# Side-chain replacements in a minibinder against an ArnR1-like protein

The target was an ArnR1-like winged helix-turn-helix domain-containing protein from an unclassified Sulfolobus.

Target sequence: MLLKKKRNSLEITITMLEACTDGINKTKLMYKVNLSTRPFNKYLNQLVKSGYIKREGNLYKLTEKGMKYLQRAREYLELAKKLEELRKEIDK

Starting binder: SIERLERLLAQLEQFDDPVGRKLARIVRFVIEMKREFAALESPEEKEEHDDHSIARQIDPGDVEAFERFLEENGIMSLRQFVDLILDN

Computed backbone of the complex, before any changes:
Amino acid sequence: MLLKKKRNSLEITITMLEACTDGINKTKLMYKVNLSTRPFNKYLNQLVKSGYIKREGNLYKLTEKGMKYLQRAREYLELAKKLEELRKEIDK
Amino acid sequence: SIERLERLLAQLEQFDDPVGRKLARIVRFVIEMKREFAALESPEEKEEHDDHSIARQIDPGDVEAFERFLEENGIMSLRQFVDLILDN
Repeated sequence: MLLKKKRNSLEITITMLEACTDGINKTKLMYKVNLSTRPFNKYLNQLVKSGYIKREGNLYKLTEKGMKYLQRAREYLELAKKLEELRKEIDK
Repeated sequence: SIERLERLLAQLEQFDDPVGRKLARIVRFVIEMKREFAALESPEEKEEHDDHSIARQIDPGDVEAFERFLEENGIMSLRQFVDLILDN
């Protein structure tokens, strides 16, 4: 029986933003988020375009806007996880 | 969908009740986050974000109160509420 849940887009985004807190090169970032190149570049490009991550030399670093977004995204993910657990309890 | 969440928010805001207000704050936070997730997929939308959202973790006592409030006022079941937030 499958017990492993599929990582969703929000969890990938949070992982990527967290990895960029102190600056990280692209290769280490891709390894940390455990994605192949194509989806990795899609997520990274979206976060750079949105102003959540900035490139400084060969490092990617979380912006102030990105830090605020990360905080709110974490709260949303926590809420979603609590509601998922509640749904499981209801369905028992 | 965001539209159904907005209708729920409008309905909740008709009540002058502490549980209803807490539910409204949660729903408002969810709407704001879903809009921001959609804006991320459309990077040309540039919104100034002020994190005054106060929708927070739900404690166990809140769950029972939420269920009672939703059912007693004919709004929806707790299960329907959870599904609306998680899947739309």

All structures and binding changes here were computed, not measured in the lab.

## 1. R to D at position 79

In helix 4 of the starting binder, the first template, R79 formed a salt bridge with target D91 and lay against target I90 and the like-charged R87. As a result of the replacement, predicted affinity fell sharply, so R79 stayed.

D79 paired with target R87 but lost I90 and sat near the negative D91. The shorter side chain probably traded one repulsion for another while giving up useful packing.

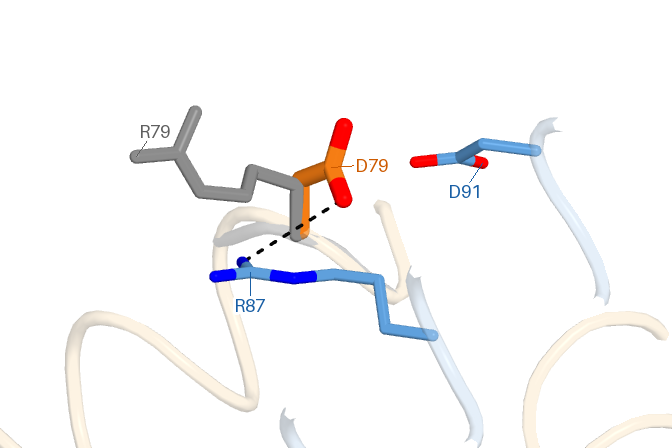
R to D at position 79 near target R87 and D91, with the old binder overlaid on the new pose (old side chain gray, new orange, target residues blue). Only one of the repeated predictions is pictured each time, with dashes for its possible hydrogen bonds; a bond that most other predictions lack is treated as absent in the text.

## 2. F to L at position 37

Binder F37, in helix 2, rested against target L10, Y69 and Y76. Leucine left the modelled hold about as it was, and the template was kept.

L37 still reached target L10 and Y76, suggesting that the ring's contact with Y69 was dispensable.

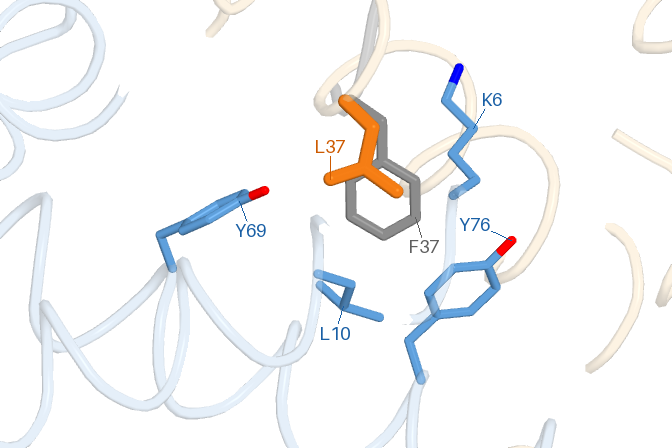
F to L at position 37, with target K6, L10, Y69 and Y76.

## 3. E to R at position 72

Binder E72, in helix 3, had no lasting target contact. The replacement seemed binding-neutral in the prediction and was not kept.

Arginine found no partner either, which probably made the charge reversal harmless.

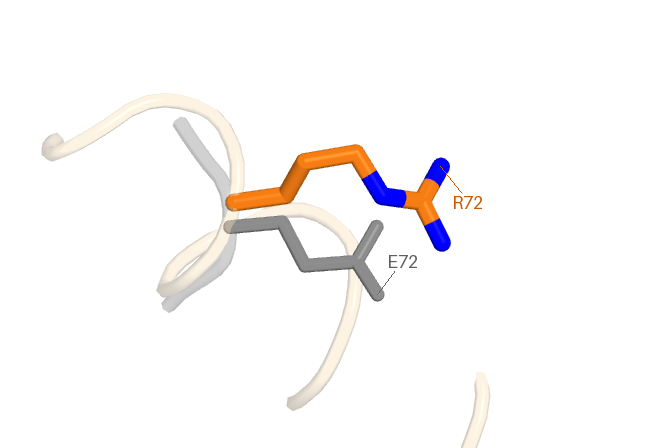
E to R at position 72, with no target residue nearby.

## 4. F to L at position 29

Binder F29, in helix 2, touched target E75, Y76 and L79. Carrying leucine, the binder was predicted to attach less firmly, so F29 stayed.

L29 lost target L79, the binder shifted, and its F37 came off target Y69 and Y76. The larger ring may have been needed to seat this helix.

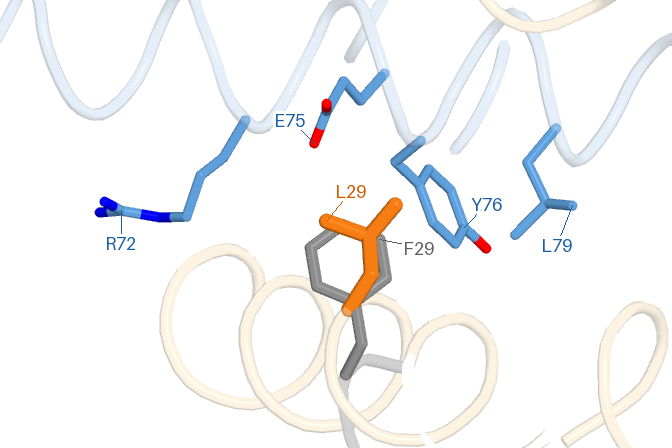
F to L at position 29, with target R72, E75, Y76 and L79.

## 5. I to V at position 54

Binder I54 sat in a loop without consistently touching the target. With this replacement, predicted affinity increased, and the design became the template.

V54 made no steady contact either, but binder I58 now met target L83, while binder Q57 left target K82. Removing one methyl-sized piece may have let the loop settle better against the target's hydrophobic surface.

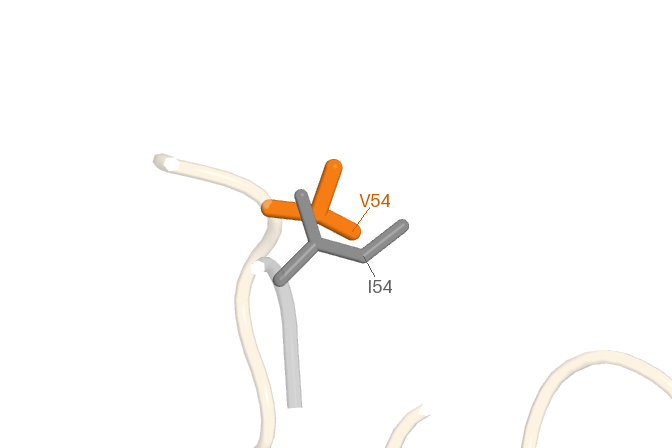
I to V at position 54, with no target residue nearby.

## 6. P to G at position 43

Binder P43, in a loop, leaned on target K49. Glycine left the computed hold tighter than the template's, and this design, also carrying V54, took over.

G43 only grazed target K49, so the contacts did not explain the gain. Glycine may have relieved a backbone constraint imposed by proline.

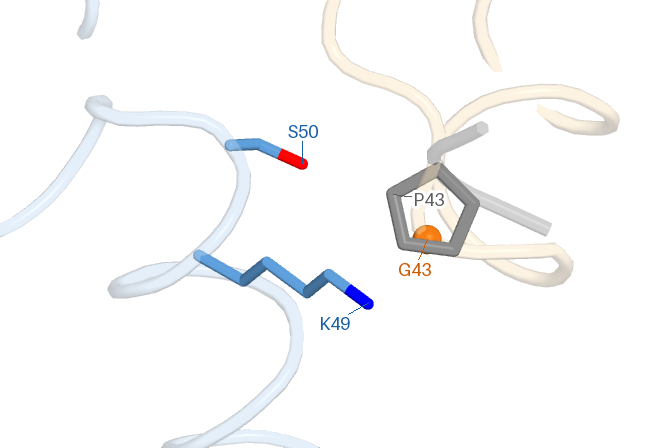
P to G at position 43, with target K49 and S50.

## 7. A to R at position 55

Binder loop residue A55 just brushed target E75. The replacement looked neutral for predicted binding and was dropped.

R55 sat near the like-charged target K82, while polar contacts appeared elsewhere, including a salt bridge from binder E41 to target K6. These effects may have cancelled.

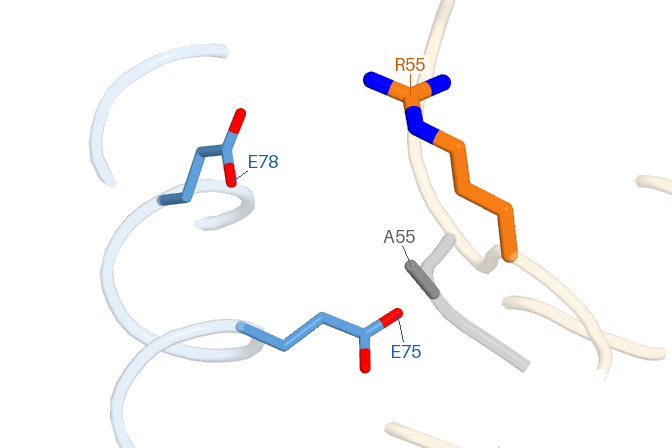
A to R at position 55, with target E75 and E78.

## 8. F to N at position 37

The template's F37 still lay against target L10, Y69 and Y76. Carrying asparagine, the binder was expected to attach about as firmly, and the template stood.

N37 gave up that packing for a hydrogen bond to target Y69. Binder M33 also reached Y69, and binder E36 hydrogen-bonded to target Y52, perhaps compensating. As with leucine, the ring appeared optional.

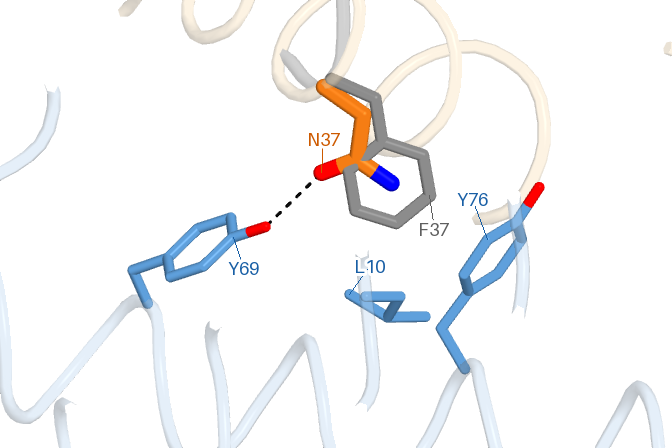
F to N at position 37, with target L10, Y69 and Y76.

## 9. S to G at position 53

Binder S53, in a loop, had no regular partner on the target. After the replacement, predicted affinity held, and serine stayed.

G53 added no contacts, and any extra flexibility apparently mattered little.

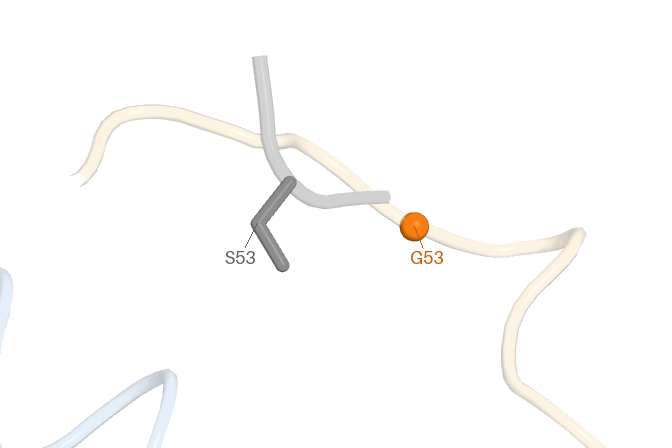
S to G at position 53, with the old binder overlaid on the new pose and no target residue nearby.

## 10. D to E at position 83

Binder D83, in helix 4, formed a salt bridge with target R87. Glutamate left the modelled grip much as it was and was not adopted.

E83 lost the bridge, but target R87 also parted from the like-charged binder R79 and met binder L86, possibly offsetting the loss.

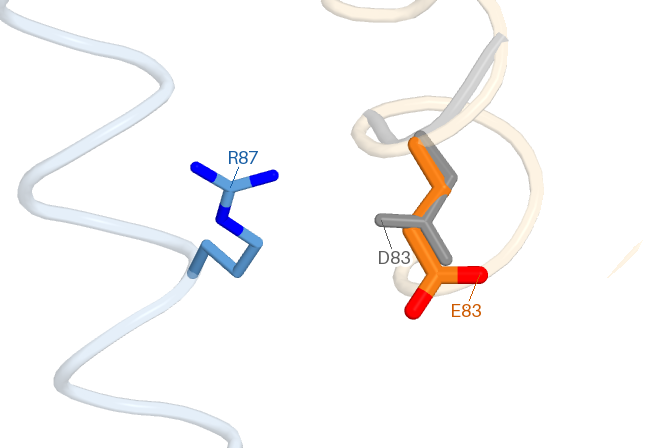
D to E at position 83, with target R87.

## 11. F to I at position 66

Binder F66, in helix 3, made no persistent target contact. Isoleucine seemed neutral for computed binding, so the template was unchanged.

I66 also stayed off the target. Binder F29 lost target L79, suggesting that this contact alone did not account for design 4.

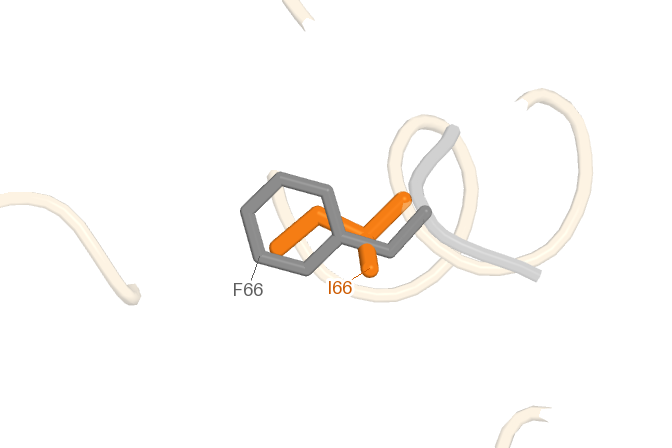
F to I at position 66, with no target residue nearby.

## 12. L to F at position 86

Binder L86, in helix 4, nestled against target A80, L83 and E84. Carrying phenylalanine, the binder was predicted to attach less firmly, so leucine stayed.

F86 touched the same residues, leaving no obvious explanation in the contacts. The bulkier, flat ring may have fitted this patch less well.

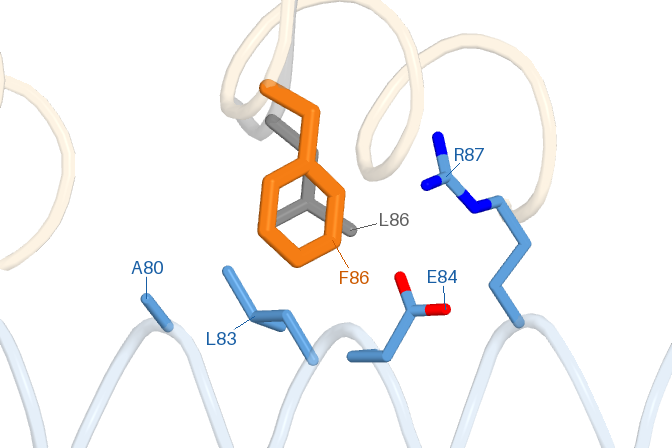
L to F at position 86, with target A80, L83, E84 and R87.

## 13. E to F at position 45

Binder loop residue E45 scarcely reached target K65. Predicted affinity held after the replacement, which was not carried forward.

F45 lay against target S50, a small polar residue that probably offered the ring little hydrophobic surface.

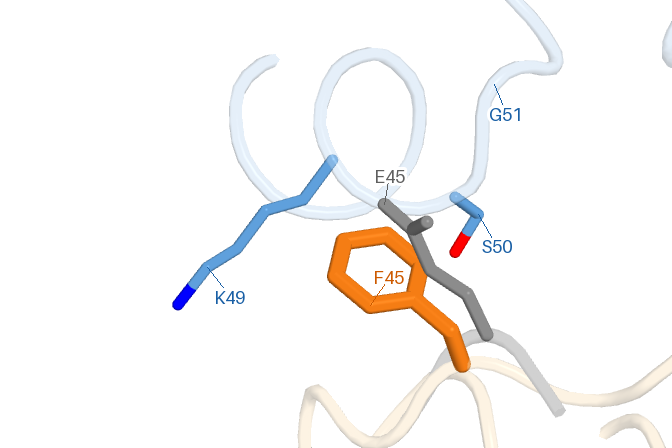
E to F at position 45, with target K49, S50 and G51.

## 14. M to V at position 33

Binder M33, in helix 2, spanned target R72 and Y76. Valine left the computed hold looser than the template's and was discarded.

V33 kept only target Y76, and binder F37 traded target Y69 and Y76 for S9. Short, beta-branched valine probably lacked methionine's reach and may have suited the helix less well.

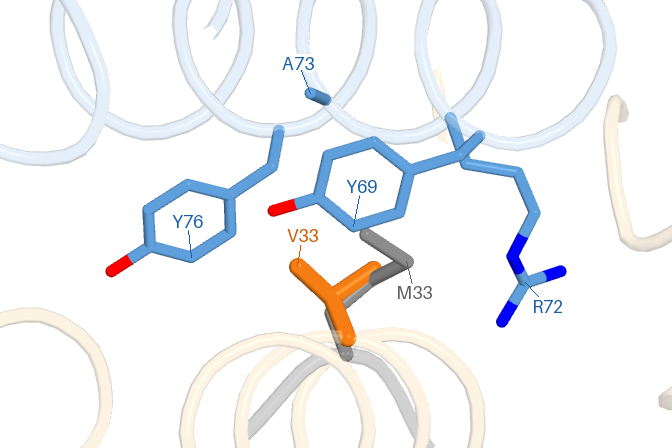
M to V at position 33, with target Y69, R72, A73 and Y76.

## 15. E to R at position 67

Binder E67, in helix 3, had no stable target contact. The replacement appeared binding-neutral in the model and was set aside.

R67 did not engage the target either, so charge here probably counted for little.

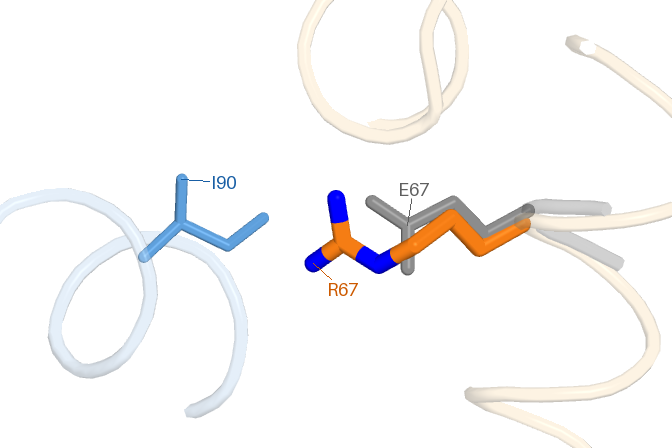
E to R at position 67, with target I90.

## 16. R to Y at position 56

Binder loop residue R56 only skimmed target L79. Carrying tyrosine, the binder was expected to attach with similar firmness, and arginine stayed.

Y56 had no lasting contact, and there had apparently been little to lose.

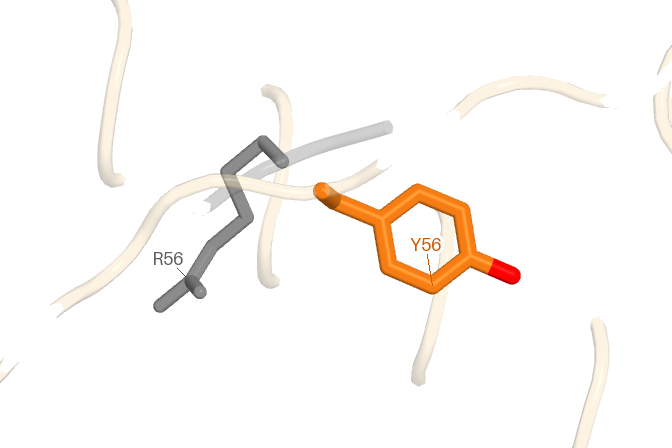
R to Y at position 56, with no target residue nearby.

## The best design and what the predictions favored

Design 6 was best overall. It combined I to V at position 54 with P to G at position 43 and was predicted to bind far better than the start, with a confidently modelled interface.

Final binder: SIERLERLLAQLEQFDDPVGRKLARIVRFVIEMKREFAALESGEEKEEHDDHSVARQIDPGDVEAFERFLEENGIMSLRQFVDLILDN

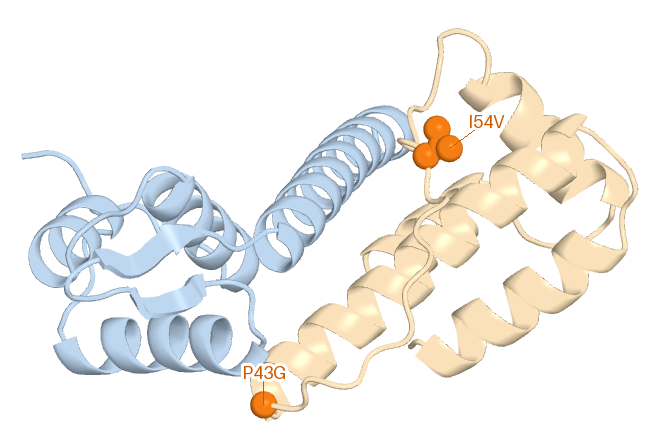
The final complex, with the target pale blue, the binder pale orange and side chains that differ from the start as orange spheres.

The predictions favored two binder helices covering the target's helical surface from Y69 to D91. In binder helix 2, that meant aromatic F29 against target E75, Y76 and L79, and long, flexible M33 across target R72 and Y76. Binder E32 and E36 paired with target R72, though neither was varied. In helix 4, it meant leucine at 86 beside target A80 and L83, and long, positive R79 reaching target I90 and D91. Binder positions 37 and 83 were more forgiving.

Both predicted gains came from smaller loop residues, G43 and V54, which probably acted indirectly. The replacements to avoid were leucine at 29, valine at 33, phenylalanine at 86 and, above all, aspartate at 79.